The target is a tail assembly chaperone from Actinomyces.

Target sequence: MSDVKPTLTLAALEKMDAASAPAPFTFGIGSRRISFPDPMEMRVEDLEAFAADLESTQSLSGIFRRWLDPEDAEALLERLTARQARVLLTTVQEHYGAFLGDQGEGAASTTA

Starting minibinder sequence: SEAREIRDAFELVWYQIMAIVASVTGEPEEMFRFLARRFRRALDEGNTRLARRLLRMLRRLAEKNGVSEEEYRELAELLRR

Structure prediction before any mutation:
């Protein structure tokens, strides 16, 4: 095995990423906690496939079913109205997507 | 370039989620304007792949909601050069 010391290791990169990455978004229904994974933690191929799936599906229910564990998606869909789903998804977007450039000016003004 | 592709893929997921939300819940014009600005920026960056993907989203927003169709046609011409 080569003994070359790498300039950066995966373990070190993960810690640097975690230090700057947003905390996982969790949504509570009673005692149940439903986690929305950060899309930035997906592999690039999986991100592209996810985007393509959403594009072809074009539905609110499809967003949850493609993004979340199946049990969590169904729990949400049994309880959320369309308006609540919009509010939830907007909130998750603000949580993870605050760095999307100029769109942030609109999002930032809603809470500040 | 790979870093650019990763960022682009991440952005596309969010843009698609928000476009679906805007279409279903009645705010397509604001989302259209946002994506149109991003489209123009992608063209300015020479990022034709991203621009093409954004143009598809813009088309779906315009067609599904009956909004901004003239603006969509103007943007589509920019990609044709």
């Amino acid at each position: 095995m080569s003994d070359v010391k790498p300039t950066l290791t995966l373990a070190a990169l993960e810690k640097m990423d975690a230090a700057s990455a947003p905390a996982p978004f969790t949504f509570g229904i009673g005692s149940r906690r439903i986690s929305f994974p950060d899309p930035m933690e997906m592999r690039v191929e999986d991100l592209e496939a996810f985007a393509a799936d959403l594009e072809s599906t074009q539905s609110l229910s499809g967003i949850f079913r493609r993004w979340l564990d199946p049990e969590d998606a169904e729990a949400l869909l049994e309880r959320l109205t369309a308006r609540q789903a919009r509010v939830l998804l907007t909130t998750v977007q603000e949580h993870y997507g605050a760095f999307l450039g100029d769109q942030g000016e609109g999002a930032a003004s809603t809470t500040a | 370039s790979e870093a650019r592709e990763i960022r682009d893929a991440f952005e596309l997921v969010w843009y698609q989620i928000m476009a679906i939300v805007a279409s279903v819940t009645g705010e397509p014009e604001e989302m259209f304007r946002f994506l149109a600005r991003r489209f123009r920026r992608a063209l300015d960056e020479g990022n034709t792949r991203l621009a093409r993907r954004l143009l598809r989203m813009l088309r779906r927003l315009a067609e599904k909601n009956g909004v901004s169709e003239e603006e969509y046609r103007e943007l589509a011409e920019l990609l044709r050069r």

All structures and outcomes here are computed predictions, and none has been tested by experiment.

## Mutant 1: F10E, E11N, R53I

In the starting binder, F10 on helix 1 rests against target P39, M40 and L100. Binder E11 grazes target L100, and R53 on helix 3 grazes target E48 and A51. Following F10E, E11N and R53I, the complex is predicted to be less stable, so the starting design remains the current lead. E10 keeps only target M40, N11 still grazes L100 and I53 has no lasting contact, although binder Y15 gains L100. Putting a charge on a hydrophobic patch plausibly contributes to the loss.

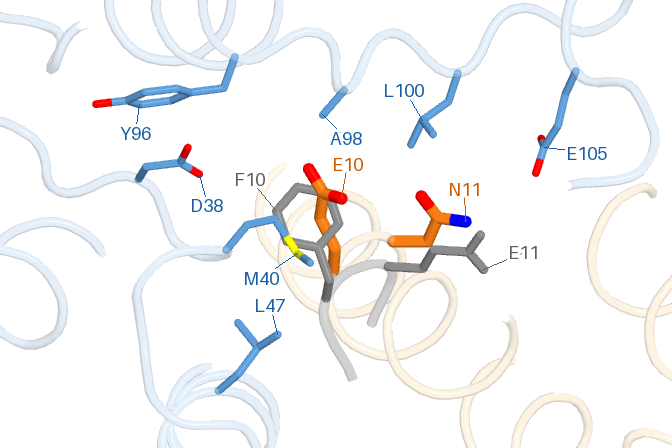
F10E and E11N near target M40, L47 and L100, with old side chains gray, new ones orange and target residues blue. Only one of the repeated predictions is pictured each time, with dashes for its possible hydrogen bonds; the text goes by what most predictions agree on, which may be fewer bonds.

## Mutant 2: F34Y

Binder F34, on helix 2, has no consistent contact with the target. The F34Y variant is predicted to engage the target about as strongly as the current lead does, and is not kept. Y34 just reaches target D102, probably too lightly for the added hydroxyl to matter.

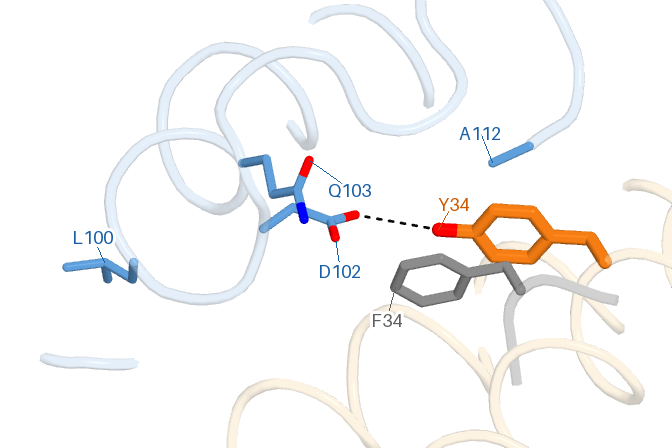
F34Y with target L100, D102 and Q103.

## Mutant 3: I6M, V13G, R53M

On binder helix 1, I6 contacts target V44, and V13 sits among target P39, L47, F50 and A51. Binder R53 skims target E48 and A51. Adding I6M, V13G and R53M should make binding much weaker. The mutant cannot be placed reliably on the target. Glycine removes a hydrophobic side chain and tends to loosen helices, making V13G a reasonable but unproven suspect.

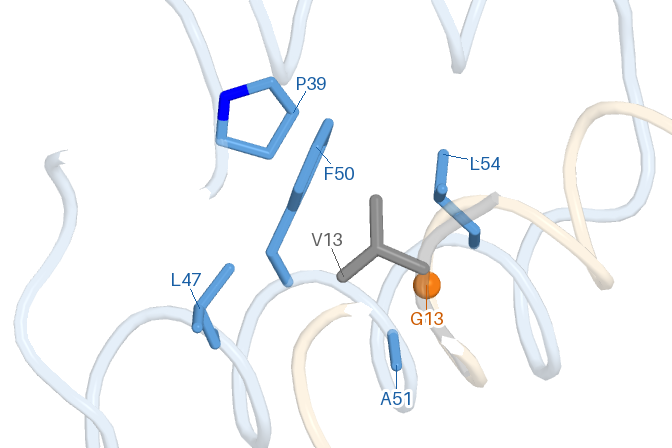
V13G, overlaid on the earlier design's pose, with target P39, L47, F50 and A51.

## Mutant 4: Q16S

Q16, on binder helix 1, lies against target L54 and E55. The binder carrying Q16S outperforms the current lead in predicted binding and takes its place. S16 keeps only L54. Binder V13 trades target L47 for L54, binder I20 gains target T57, and binder R60 hydrogen-bonds to the backbone of target E55. The smaller side chain may let its neighbours settle closer to this stretch of the target.

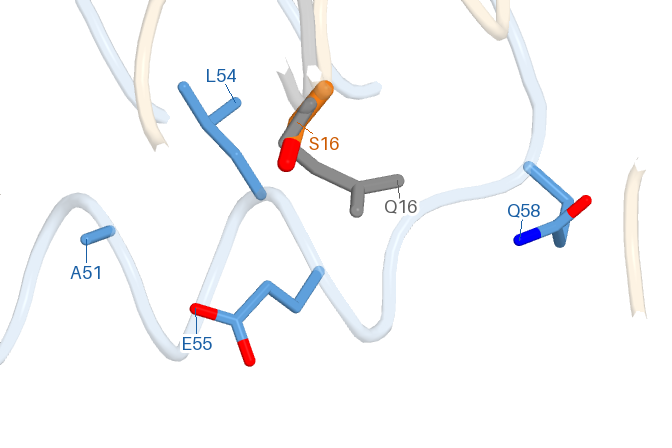
Q16S with target A51, L54, E55 and Q58.

## Mutant 5: A9I, I20H, F34Y

Binder A9 contacts target L47 and E48, while I20, further along helix 1, nestles against target T57, Q58, S59, L60 and I63. Binder F34 brushes target L100. With A9I, I20H and F34Y, predicted binding is far weaker than that of the current lead. No dependable binding mode emerges. Since F34Y alone is neutral in the starting design, crowding at position 9 or a polar ring at position 20 seems the likelier cause.

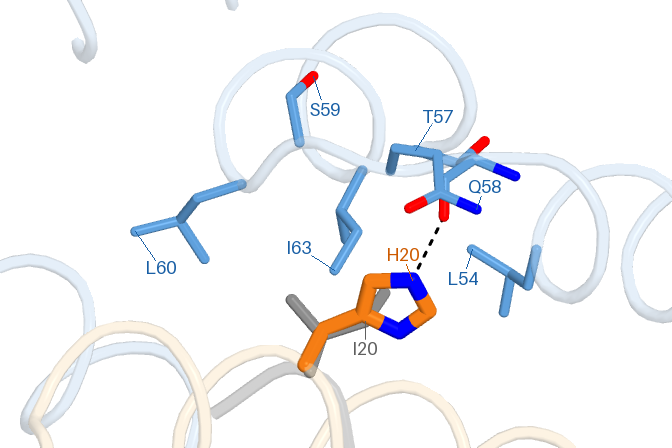
I20H with target T57, Q58, S59, L60 and I63.

## Mutant 6: R53Y

In the current lead, R53 forms salt bridges with target E48 and E55. Following R53Y, the modelled complex is much less stable. Tyrosine only skims those glutamates. Other contacts shift too: binder V13 returns from target L54 to L47, and binder I20 loses target T57 and L60. Removing the positive charge probably weakens the hold of helix 3 on this acidic surface.

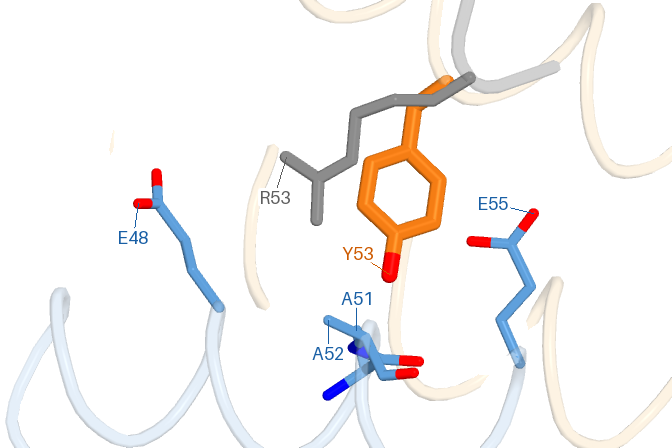
R53Y with target E48, A51, A52 and E55.

## Mutant 7: R53G

R53G removes the same binder side chain that bridges target E48 and E55. This variant is expected to engage the target less strongly than the current lead does. G53 makes no lasting contact, binder I20 loses target L60, and binder R60 gains target Q58. Both single changes at this position suggest that the charge matters, and tyrosine's larger penalty may reflect the added difficulty of fitting a rigid ring.

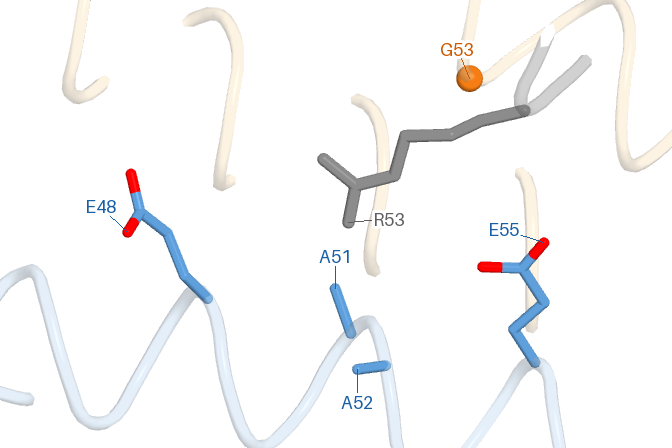
R53G beside target E48 and E55.

## Mutant 8: F10Y, I20P, F34Y

Binder F10 lies against target P39, M40 and F99, binder I20 against the target's T57–L60 stretch and I63, and binder F34 lightly against target L100. Adding F10Y, I20P and F34Y should weaken binding greatly. The mutant's position on the target is uncertain. Proline lacks the backbone NH needed within a helix, so I20P may distort helix 1, though its effect is not isolated.

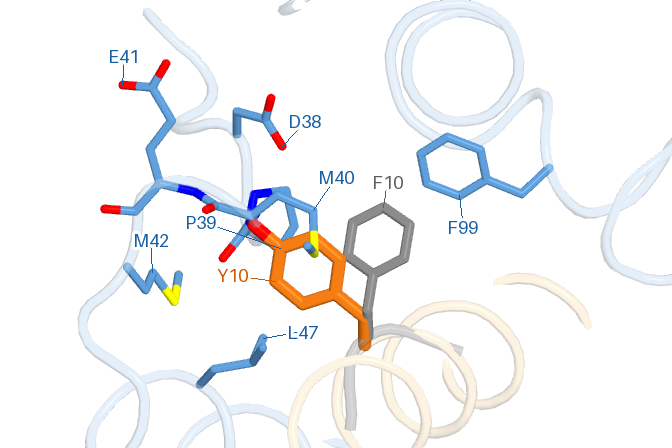
F10Y, superimposed on the earlier design's pose, with target P39, M40 and F99.

## Mutant 9: I20V

I20V shortens the binder side chain that meets target T57, Q58, S59, L60 and I63. The mutant roughly matches the current lead in predicted binding and is not carried forward. V20 keeps all those partners except T57, and binder R60 picks up target Q58. A smaller β-branched residue apparently fills this site adequately.

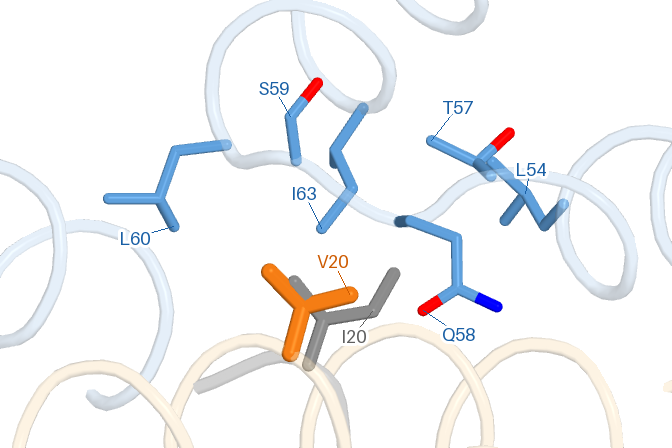
I20V with target T57, Q58, S59, L60 and I63.

## Mutant 10: L12K, S16V, R53N

On binder helix 1, L12 grazes target A51 and E55, and S16 contacts target L54. Binder R53 pairs with target E48 and E55. For the L12K, S16V and R53N variant, computed binding is far weaker than that of the current lead. No trustworthy complex emerges. Asparagine cannot form arginine's salt bridges, which fits the other results at position 53, but the helix 1 changes may also contribute.

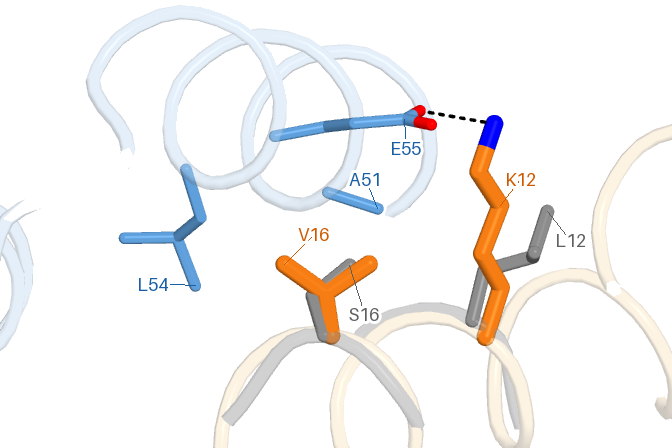
S16V and L12K with target A51, L54 and E55.

## Mutant 11: T25W, R37M, R60K

Binder T25, at the end of helix 1, leans on target R86. Binder R37 on helix 2 has no regular target partner, and R60 on helix 3 hydrogen-bonds to the backbone of target E55. Following T25W, R37M and R60K, the complex is predicted to be much less stable. Its new contacts cannot be assigned reliably. Tryptophan may be too bulky beside R86, or lysine may fail to reproduce arginine's hydrogen bond.

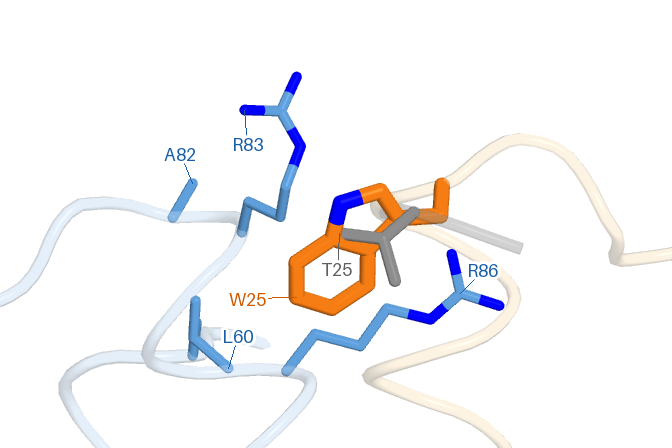
T25W with target L60, A82, R83 and R86.

## Mutant 12: F34N

Binder F34 makes only glancing contact with target L100. The F34N variant is predicted to engage the target more strongly than the current lead does, so the change is kept alongside Q16S. N34 has no persistent target contact, and the contacts do not explain the gain.

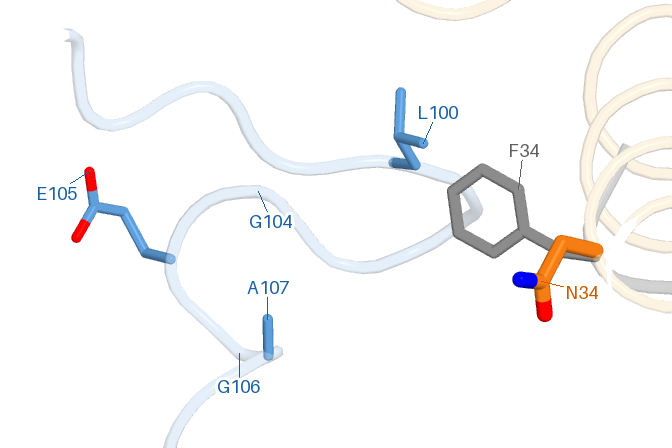
F34N with target L100, G104 and E105.

## Mutant 13: E5R

E5, early in binder helix 1, has no stable partner on the target. Adding E5R should make little difference to binding, and the current lead stays. R5 forms a salt bridge with target E48, which binder A9 also now touches, but binder R49 and R53 lose their bridges to it. The new arginine seems to displace existing interactions for no net benefit.

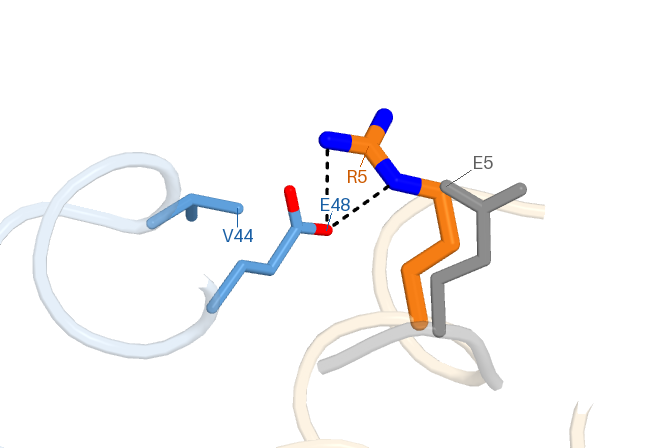
E5R with target V44 and E48.

## Mutant 14: E11N

In the current lead, E11 on helix 1 makes no sustained target contact. The binder carrying E11N underperforms that lead in predicted binding. N11 brushes target L100, and binder M57 gains target E55, neither of which accounts for the loss. Asparagine's lower helix propensity is one possibility, and it could also play a part in mutant 1.

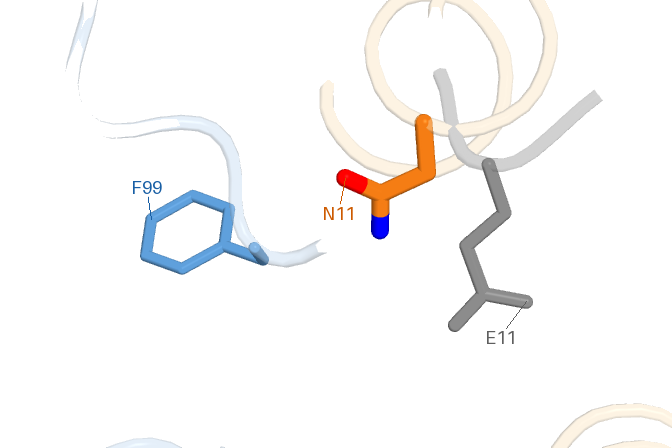
E11N with target F99.

## Mutant 15: W14V, G26E, M31I

W14, midway along binder helix 1, is surrounded by target P39, W67, V92, Q93, Y96 and A98. Binder G26, in a loop, skims target R86, and M31 on helix 2 skims target L100. With W14V, G26E and M31I, expected binding is far weaker than that of the current lead. The binder finds no well-defined position. Valine probably cannot fill tryptophan's largely hydrophobic pocket, though replacing the loop glycine could also strain the fold.

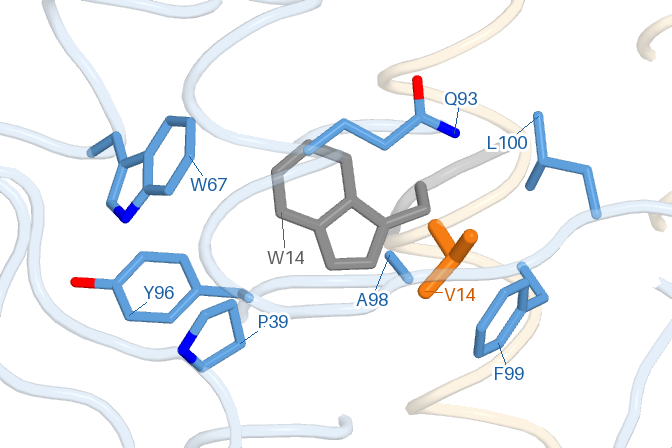
W14V, laid over the earlier design's pose, with target P39, W67, Q93 and Y96.

## Mutant 16: I17L, I20S, R41Y

I17, on binder helix 1, contacts target L54, I63, W67 and L89. Binder I20 meets the target's T57–L60 stretch and I63, and R41 on helix 2 rests against target D102. Following I17L, I20S and R41Y, the modelled complex is far less stable. Its geometry is too uncertain to read contacts from. Leucine's different shape, serine's small surface and the loss of charge beside D102 are all plausible causes.

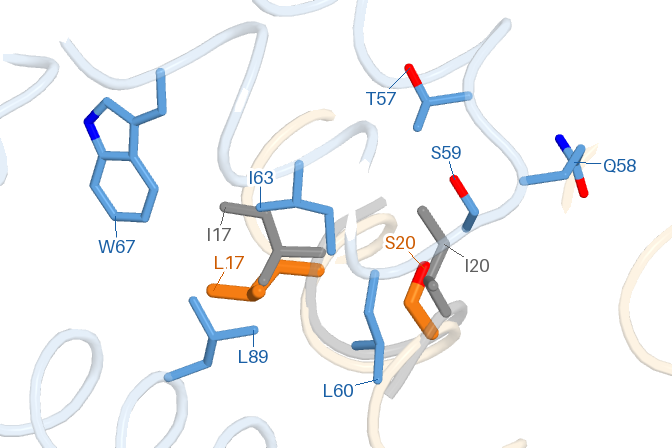
I20S and I17L, overlaid on the earlier design's pose, with target T57, I63, W67 and L89.

## Mutant 17: F10Y, M18F, I20T

On binder helix 1, F10 touches target P39, M40 and A98, M18 touches target T90, Q93 and L100, and I20 touches target T57–L60 and I63. The F10Y, M18F and I20T variant is predicted to engage the target more strongly than the current lead does, and replaces it.

Y10 keeps the same partners, while F18 adds target L89, which binder V21 gives up. T20 loses target L60 but hydrogen-bonds to the backbone of T57. Binder E27 gains a salt bridge with target R86, and binder M31 settles against target L100. Threonine may suit the target loop by combining β-branching with a hydroxyl, and phenylalanine may cover more hydrophobic surface, but no change can be credited alone.

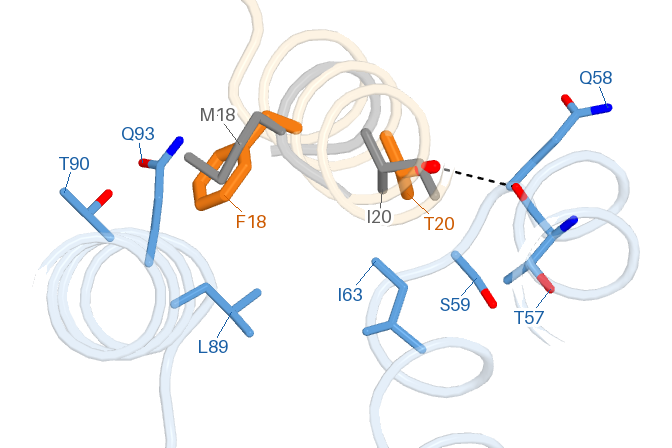
I20T and M18F with target T57, Q58, L89, T90 and Q93.

## What the predictions favor

The best design overall is mutant 17, which carries F10Y, Q16S, M18F, I20T and F34N. It is predicted to bind far better than the starting design, with a confidently modelled interface.

Final sequence: SEAREIRDAYELVWYSIFATVASVTGEPEEMFRNLARRFRRALDEGNTRLARRLLRMLRRLAEKNGVSEEEYRELAELLRR

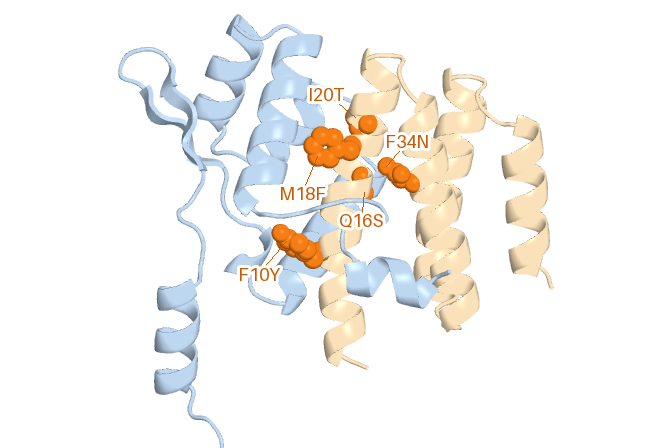
The whole final complex, with the target pale blue, the binder pale orange and side chains that differ from the start as orange spheres.

The predictions favor a largely hydrophobic face on binder helix 1. It offers an aromatic residue at position 10 to target P39 and M40, V13 to target F50 and L54, W14 and I17 to the surface around target W67, and F18 to target L89. Small serine is preferred to glutamine at binder position 16. Position 20 accommodates β-branched isoleucine, valine or threonine, with threonine able to hydrogen-bond to the target backbone.

On binder helix 3, the models pair arginines at 49, 53, 56 and 60 with the target's acidic E48 and E55 patch, and R53 has the most direct support. An extra arginine at binder position 5 brings no predicted gain. Binder E11 is preferred to asparagine, and N34 to phenylalanine, for reasons the contacts leave open.

The predictions argue against removing the charge at binder position 53. More tentatively, because these changes come only in combinations, they disfavor an acid at position 10, shrinking V13 or W14, histidine or serine at position 20, and glycine or proline within helix 1.